# Varying a minibinder against an archaeal UPF0215 protein

The target was UPF0215 protein AOA66_0087, from an unclassified Candidatus Bathyarchaeota archaeon. The binder was a 63-residue minibinder that met it with strands and loops.

Target sequence, possibly one domain of the protein: MSLNVWREFRAVGVEDGSFSKEPQGHNAQKALFVCVLFRGKWVNDFQADMITIDGLDATEKLVSMLRRWSFDAVMLAGVSFAGFNLVDPTFVFEEFNKPVVVISRTKPNNIAVRNALRQHFEDWRIRWGIFEKLGPVWEVISMPNEPPVYVEVIGAELEWASKLIRAVSLCCRVPEPIRVARLVARGLTRRAL

Starting binder: MLIIFKKGNVLYLLFDFGDRYVLLISEPGDPPIQIPLTKKEYEKAKKELKETDDSWYEVNDND

The predicted pose of the binder on its target:
Amino acid sequence: MSLNVWREFRAVGVEDGSFSKEPQGHNAQKALFVCVLFRGKWVNDFQADMITIDGLDATEKLVSMLRRWSFDAVMLAGVSFAGFNLVDPTFVFEEFNKPVVVISRTKPNNIAVRNALRQHFEDWRIRWGIFEKLGPVWEVISMPNEPPVYVEVIGAELEWASKLIRAVSLCCRVPEPIRVARLVARGLTRRAL
Amino acid sequence: MLIIFKKGNVLYLLFDFGDRYVLLISEPGDPPIQIPLTKKEYEKAKKELKETDDSWYEVNDND
Repeated sequence: MSLNVWREFRAVGVEDGSFSKEPQGHNAQKALFVCVLFRGKWVNDFQADMITIDGLDATEKLVSMLRRWSFDAVMLAGVSFAGFNLVDPTFVFEEFNKPVVVISRTKPNNIAVRNALRQHFEDWRIRWGIFEKLGPVWEVISMPNEPPVYVEVIGAELEWASKLIRAVSLCCRVPEPIRVARLVARGLTRRAL
Repeated sequence: MLIIFKKGNVLYLLFDFGDRYVLLISEPGDPPIQIPLTKKEYEKAKKELKETDDSWYEVNDND
């Protein structure tokens, strides 16, 4: 694949910051929610906001941040941020008409997710509905001699998403926009604490 | 590797990707400034920013 094809491609990577739940009855806690914008291999910008741990505001916050940018695709580190505050990739695709690629480091266990949601959330069906819309999980070898990443794609073909993932996974199996979003989210979280 | 510096309300994100170096400068209300750096410029920027911000720290992939 020619590197020139992706040189100007604008990918958004999305991650949350680290957090801990307070055992002493504090009100709903928040974690950082971070987007980075790449153009090819170059980080160009970032945005950060706060989302509620186990809340319902991640999709809204992501959409709000994305409106400030022009981009070609969104790359999500799973759909669960700050616990079970879920991003709805179908809604994001419908809002921007740009592909959304969901990448996981480990194979998703949707039976375990559904059981956890049913046990802990009265609104579990709304949250579970987001997972049901994702379609099949595919394995993609993004880096030689590393485990595959697990991929769900909205708004594009798997072959296209696989090419994108391979093109932007520069130092490890994780796409660079996601890797850098995590660095920024962790760094900003540490500074705030 | 990322190092985050803050001077007033301005954030400086200094990236070392190994084969490329970037400084992002973010101030609320302004477009970001993205500056590709040579290794020499990166080391100079790192030294100067550390002299003005005692609360900086490094962020690595394993953090």

The target's site had two parts. One ran from Lys41 into a strand spanning Trp42 to Phe46. The other was mostly helical, with nonpolar Val180, Leu183, Val184 and Leu188 among charged residues such as Glu176, Arg179, Arg190 and Arg191.

Each mutant carried one swap and was compared with the incumbent, the best design up to that point. All structures and binding effects here were computed, and only experiments could confirm them.

## 1. V22Q

V22Q, in the binder's third strand, was predicted to strengthen binding and became the incumbent. Valine had rested against the target's Trp42 and Val43. Glutamine kept those contacts and added a hydrogen bond to the Val43 backbone, while the binder's Gln34 moved its own bond from there to the target's Asn44. The new bonding may have helped in this sequence background, though nearby packing shifted too.

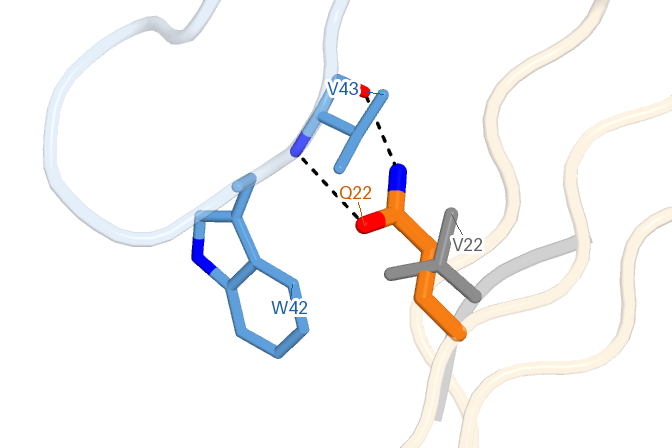
V22Q beside the target's Trp42 and Val43, with the old side chain gray, the new one orange and target residues blue. These views use one predicted model apiece and draw its polar contacts as dashes; a bond that most other predictions lack is treated as absent in the text.

## 2. F5L

The first-strand swap F5L scored about level with the incumbent, which stayed. Phenylalanine had only grazed the target's Arg191, and leucine made no lasting contact, suggesting that this position contributed little to the interface.

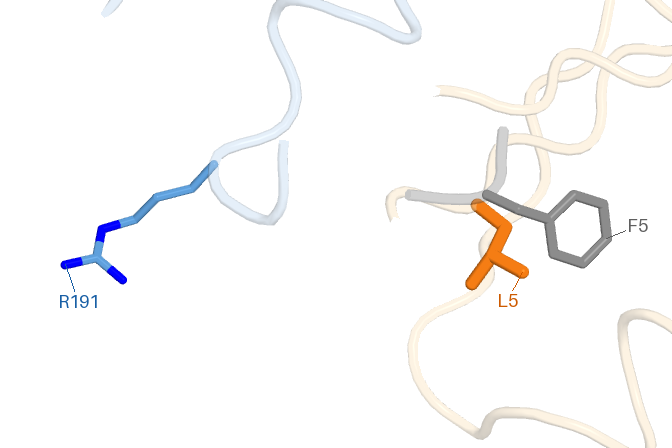
F5L with the target's Arg191.

## 3. S55D

S55D left predicted binding essentially unchanged and was not kept. In this binder loop, serine had hydrogen-bonded to the target's Arg191 through both backbone and side chain. Aspartate retained the backbone bond and formed a salt bridge, apparently an even trade.

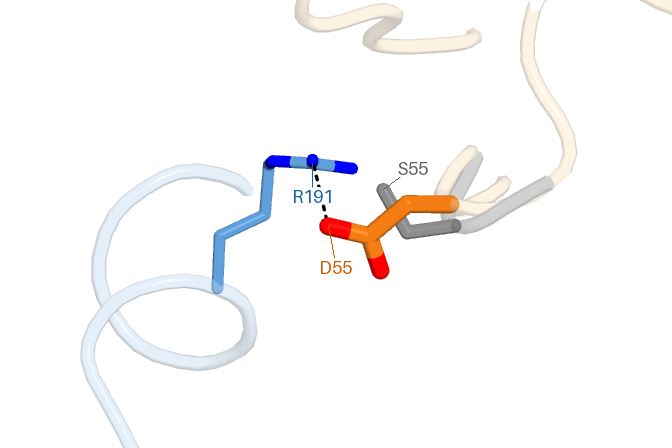
S55D with the target's Arg191.

## 4. L11P

The L11P mutant scored far below the incumbent and was dropped. Leucine had only brushed the target's Phe46 and Leu188, but with proline the binder could not be placed reliably. Proline lacks the backbone NH used in strand pairing, so it probably disrupted the binder's second strand.

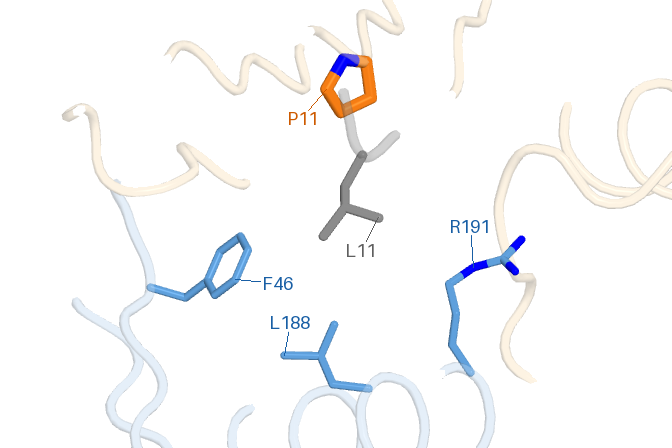
L11P laid onto the earlier design's pose, with the target's Phe46, Leu188 and Arg191.

## 5. R20Y

With R20Y, the binder was predicted to bind more tightly, and the swap was carried forward. Like arginine, tyrosine at this loop position lay against the target's Lys41 and Trp42 and hydrogen-bonded to the Lys41 backbone. The gain came despite the loss of a salt bridge to the target's Glu176. One plausible reading is that removing a positive charge beside Lys41 was worth more than that bridge.

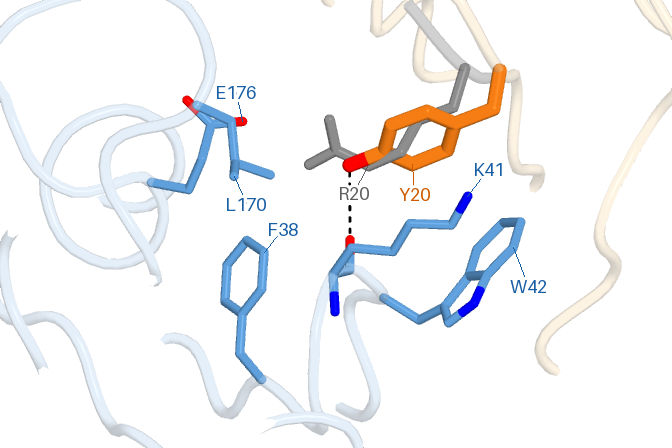
R20Y among the target's Phe38, Lys41, Trp42, Leu170 and Glu176.

## 6. K6Q

K6Q, in the first strand, made no appreciable difference to predicted binding, so lysine stayed. It had leaned on the target's Arg191, whereas glutamine found no steady partner. The binder's Asp53 and Ser55 also lost their links to Arg191, which suggests those polar contacts were dispensable.

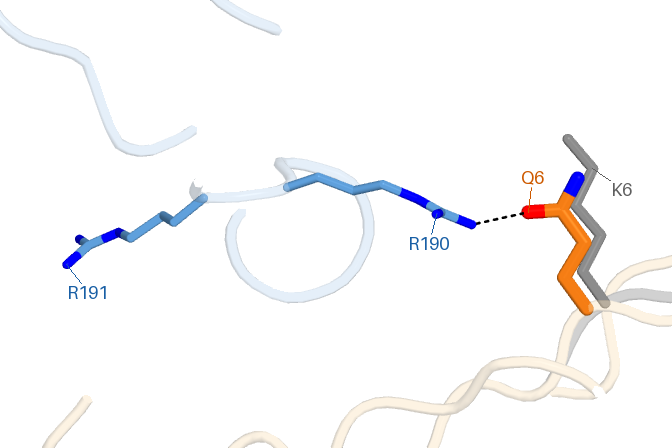
K6Q with the target's Arg190 and Arg191.

## 7. S55Q

The S55Q mutant was expected to bind about as well as the incumbent and did not replace it. Glutamine preserved the backbone hydrogen bond to the target's Arg191 but gave up the one from serine's side chain. As with aspartate, side-chain identity seemed to matter little.

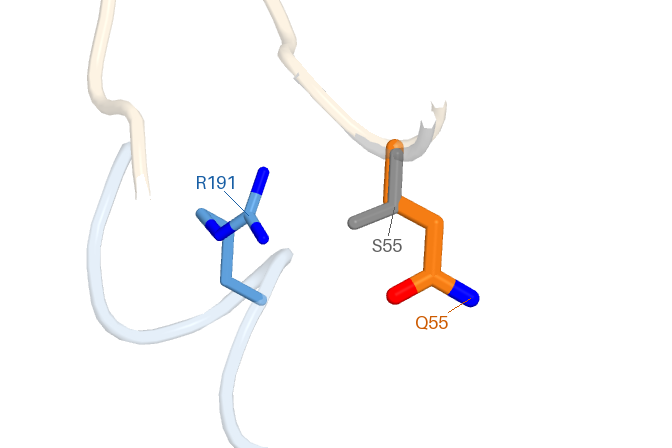
S55Q with the target's Arg191.

## 8. Y20F

Y20F scored on a par with the incumbent, and tyrosine remained. Phenylalanine still sat against the target's Lys41 and Trp42, but the hydrogen bond to the Lys41 backbone disappeared. Tyrosine's hydroxyl was therefore unlikely to explain its advantage over arginine.

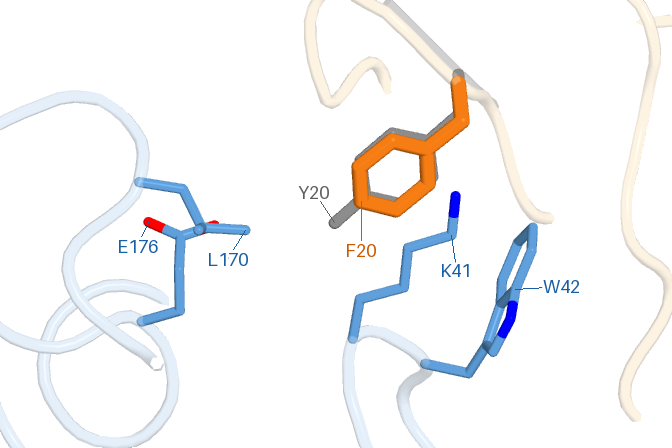
Y20F with the target's Lys41, Trp42, Leu170 and Glu176.

## 9. L13N

L13N, in the second strand, was predicted to weaken binding greatly and was discarded. Leucine had spanned both parts of the site, touching the target's Phe46 and Val184. Asparagine reached only Phe46, and the binder's Ser26 and Gln34 lost hold of the target's Phe46 and Asn44, respectively. A polar amide was probably a poor fit for this greasy patch, where it would shed water with little in return.

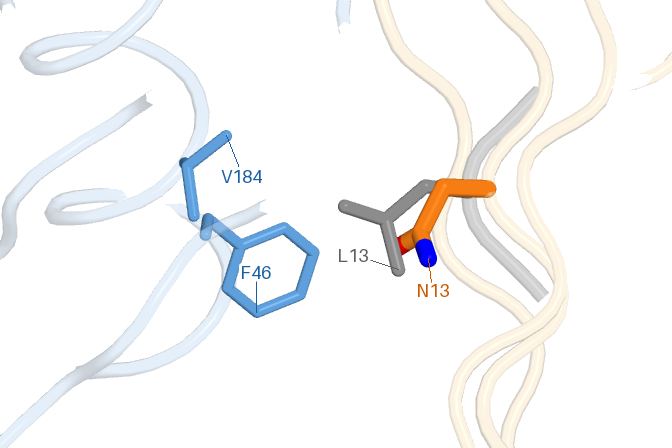
L13N with the target's Phe46 and Val184.

## 10. Y57V

The fifth-strand mutant Y57V was expected to be a stronger binder and took over as incumbent. Tyrosine had contacted the target's Gly187, Arg190 and Arg191, hydrogen-bonding to the backbones of Gly187 and Arg191. Valine kept only the packing against the arginines, but the binder's neighboring Glu58 gained a hydrogen bond from its backbone to Arg190. A smaller, strand-favoring residue may have let this segment settle better against the helix.

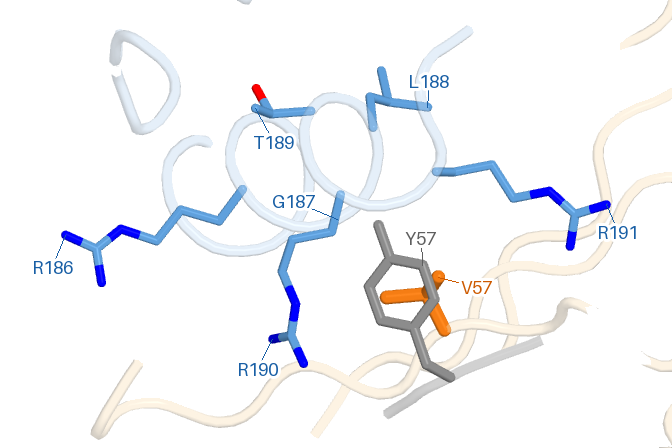
Y57V with the target's Arg186, Gly187, Leu188, Thr189, Arg190 and Arg191.

## 11. L13K

With L13K, the binder was predicted to bind far more weakly, so leucine stayed. Lysine held on to the target's Phe46 but lost Val184, and the binder's Ser26 again parted from Phe46. The likely cost was placing a charge among nonpolar side chains, echoing the asparagine result.

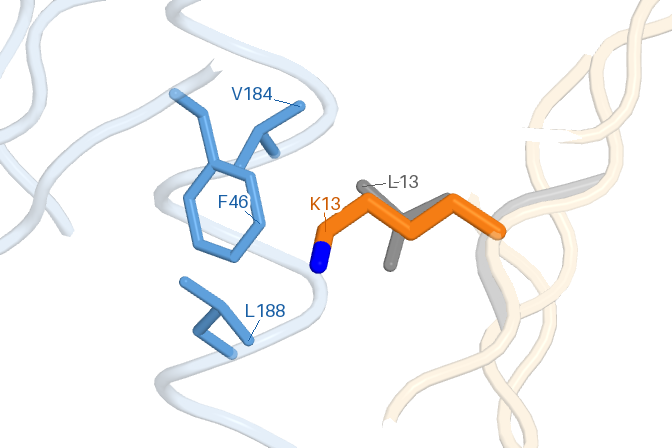
L13K with the target's Phe46, Val184 and Leu188.

## 12. Q22V

Q22V, a return to the starting residue, scored about the same as the incumbent, which kept its glutamine. Valine still touched the target's Trp42 and Val43 but lacked the hydrogen bond to the Val43 backbone. The binder's Phe17 and Leu24 regained contact with Val43, perhaps compensating. Glutamine's earlier advantage thus appeared to depend on the surrounding sequence.

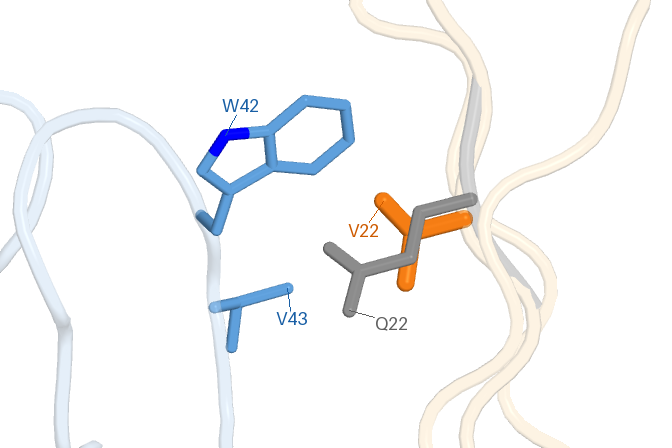
Q22V with the target's Trp42 and Val43.

## 13. L13I

Predicted binding held steady with L13I, and the swap was not adopted. Isoleucine touched the target's Phe46 and lost leucine's contact with Val184, just as asparagine and lysine had. That loss alone could not explain their large drops, which points to nonpolar character as the real requirement.

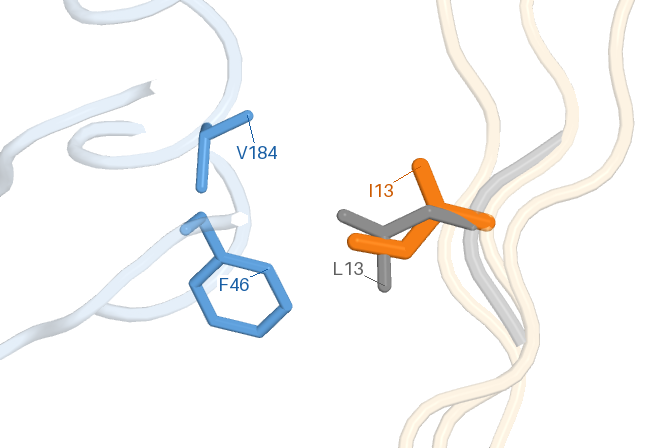
L13I with the target's Phe46 and Val184.

## 14. Y20L

Y20L was predicted to neither strengthen nor weaken binding noticeably, leaving the incumbent in place. Leucine nestled against the target's Lys41 and Trp42 without tyrosine's hydrogen bond. An aromatic ring appeared to be optional here as well.

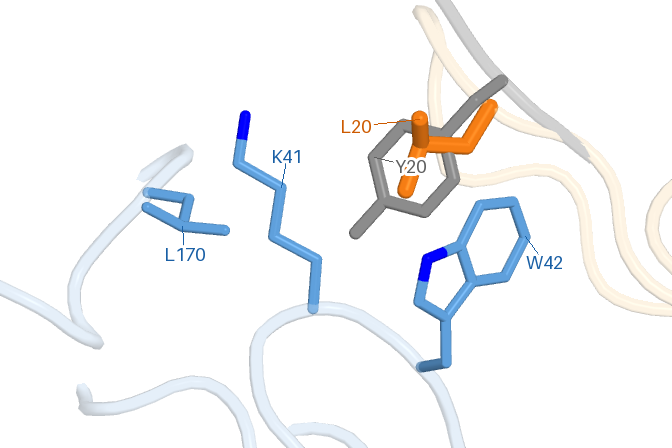
Y20L with the target's Lys41, Trp42 and Leu170.

## 15. V59I

The fifth-strand swap V59I scored roughly even with the incumbent and was set aside. Valine had touched only the target's Leu183, while isoleucine also reached Arg186, Gly187 and Arg190. The contacts did not explain why this broader packing brought no gain.

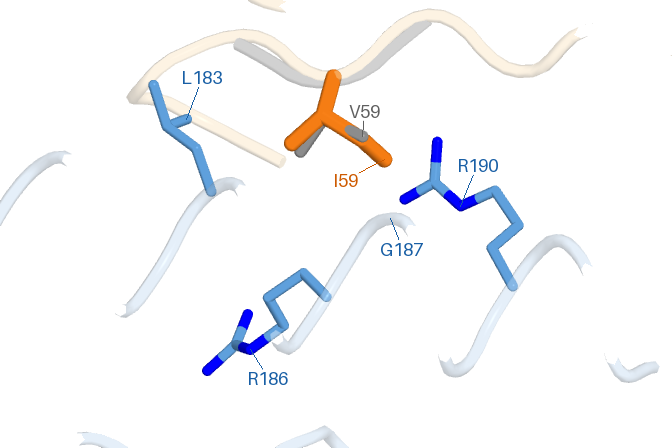
V59I with the target's Leu183, Arg186, Gly187 and Arg190.

## 16. Y20E

Y20E was expected to be about as strong a binder as the incumbent, which was retained. Glutamate stayed against the target's Trp42 and replaced tyrosine's contacts with the target's Lys41 by a salt bridge. Aromatic, aliphatic and acidic residues had now performed alike, consistent with the earlier gain coming from the removal of arginine.

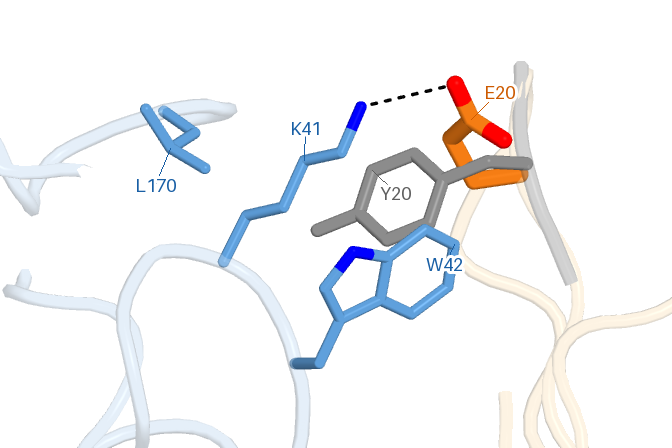
Y20E with the target's Lys41, Trp42 and Leu170.

## 17. P32D

The loop swap P32D was predicted to weaken binding sharply and was rejected. Proline had rested on the target's Asp45. With aspartate, the binder took a different pose, in which the new residue only skimmed the target's Leu183. Repulsion from Asp45, loss of proline's rigidity, or both may have been responsible.

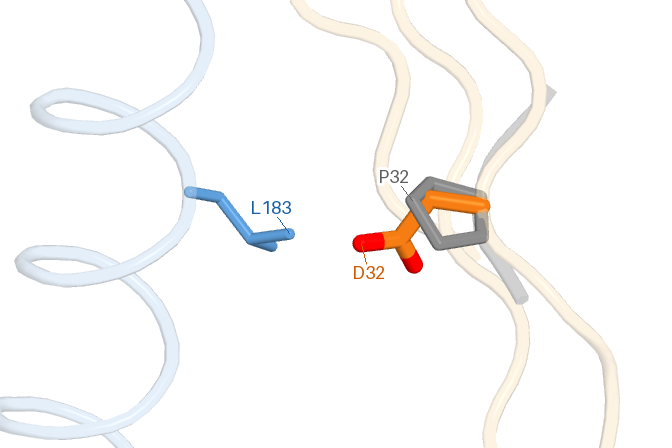
P32D with the target's Leu183, showing the old binder laid onto the new pose.

## The best design

The last incumbent combined V22Q, R20Y and Y57V. It scored far above the starting binder, and its interface was predicted with confidence.

Final binder: MLIIFKKGNVLYLLFDFGDYYQLLISEPGDPPIQIPLTKKEYEKAKKELKETDDSWVEVNDND

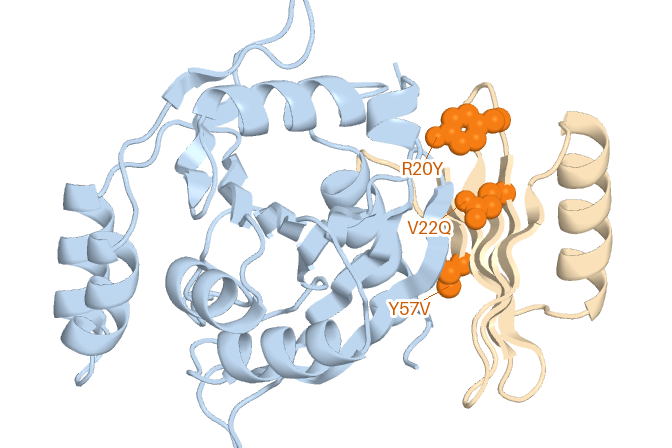
The whole final complex, with the target pale blue, the binder pale orange and the side chains changed by V22Q, R20Y and Y57V as orange spheres.

## What this target wants from a binder

The predictions favored a nonpolar center. Binder position 13, by the target's Phe46, accepted leucine or isoleucine but fared much worse with asparagine or lysine. The binder's Leu2, Ile4, Phe15 and Phe17 covered the helix's nonpolar face, though none was varied.

Along the target's strand and the loop before it, the predictions favored a residue at binder position 20 that packed against Trp42 without a positive charge. Glutamine at binder position 22 could bond to the target's backbone, although valine did as well in the final background. Proline was much preferred to aspartate at binder position 32, opposite the target's Asp45.

Near the target's Arg190 and Arg191, compact valine was favored over tyrosine at binder position 57. The binder's Asp53, Asp61 and Asp63 paired with target arginines, but an extra salt bridge from position 55 or more packing from position 59 brought no predicted benefit.

The changes the predictions most strongly disfavored in the binder were a polar or charged side chain at position 13, proline in the strand at position 11, and aspartate in place of Pro32.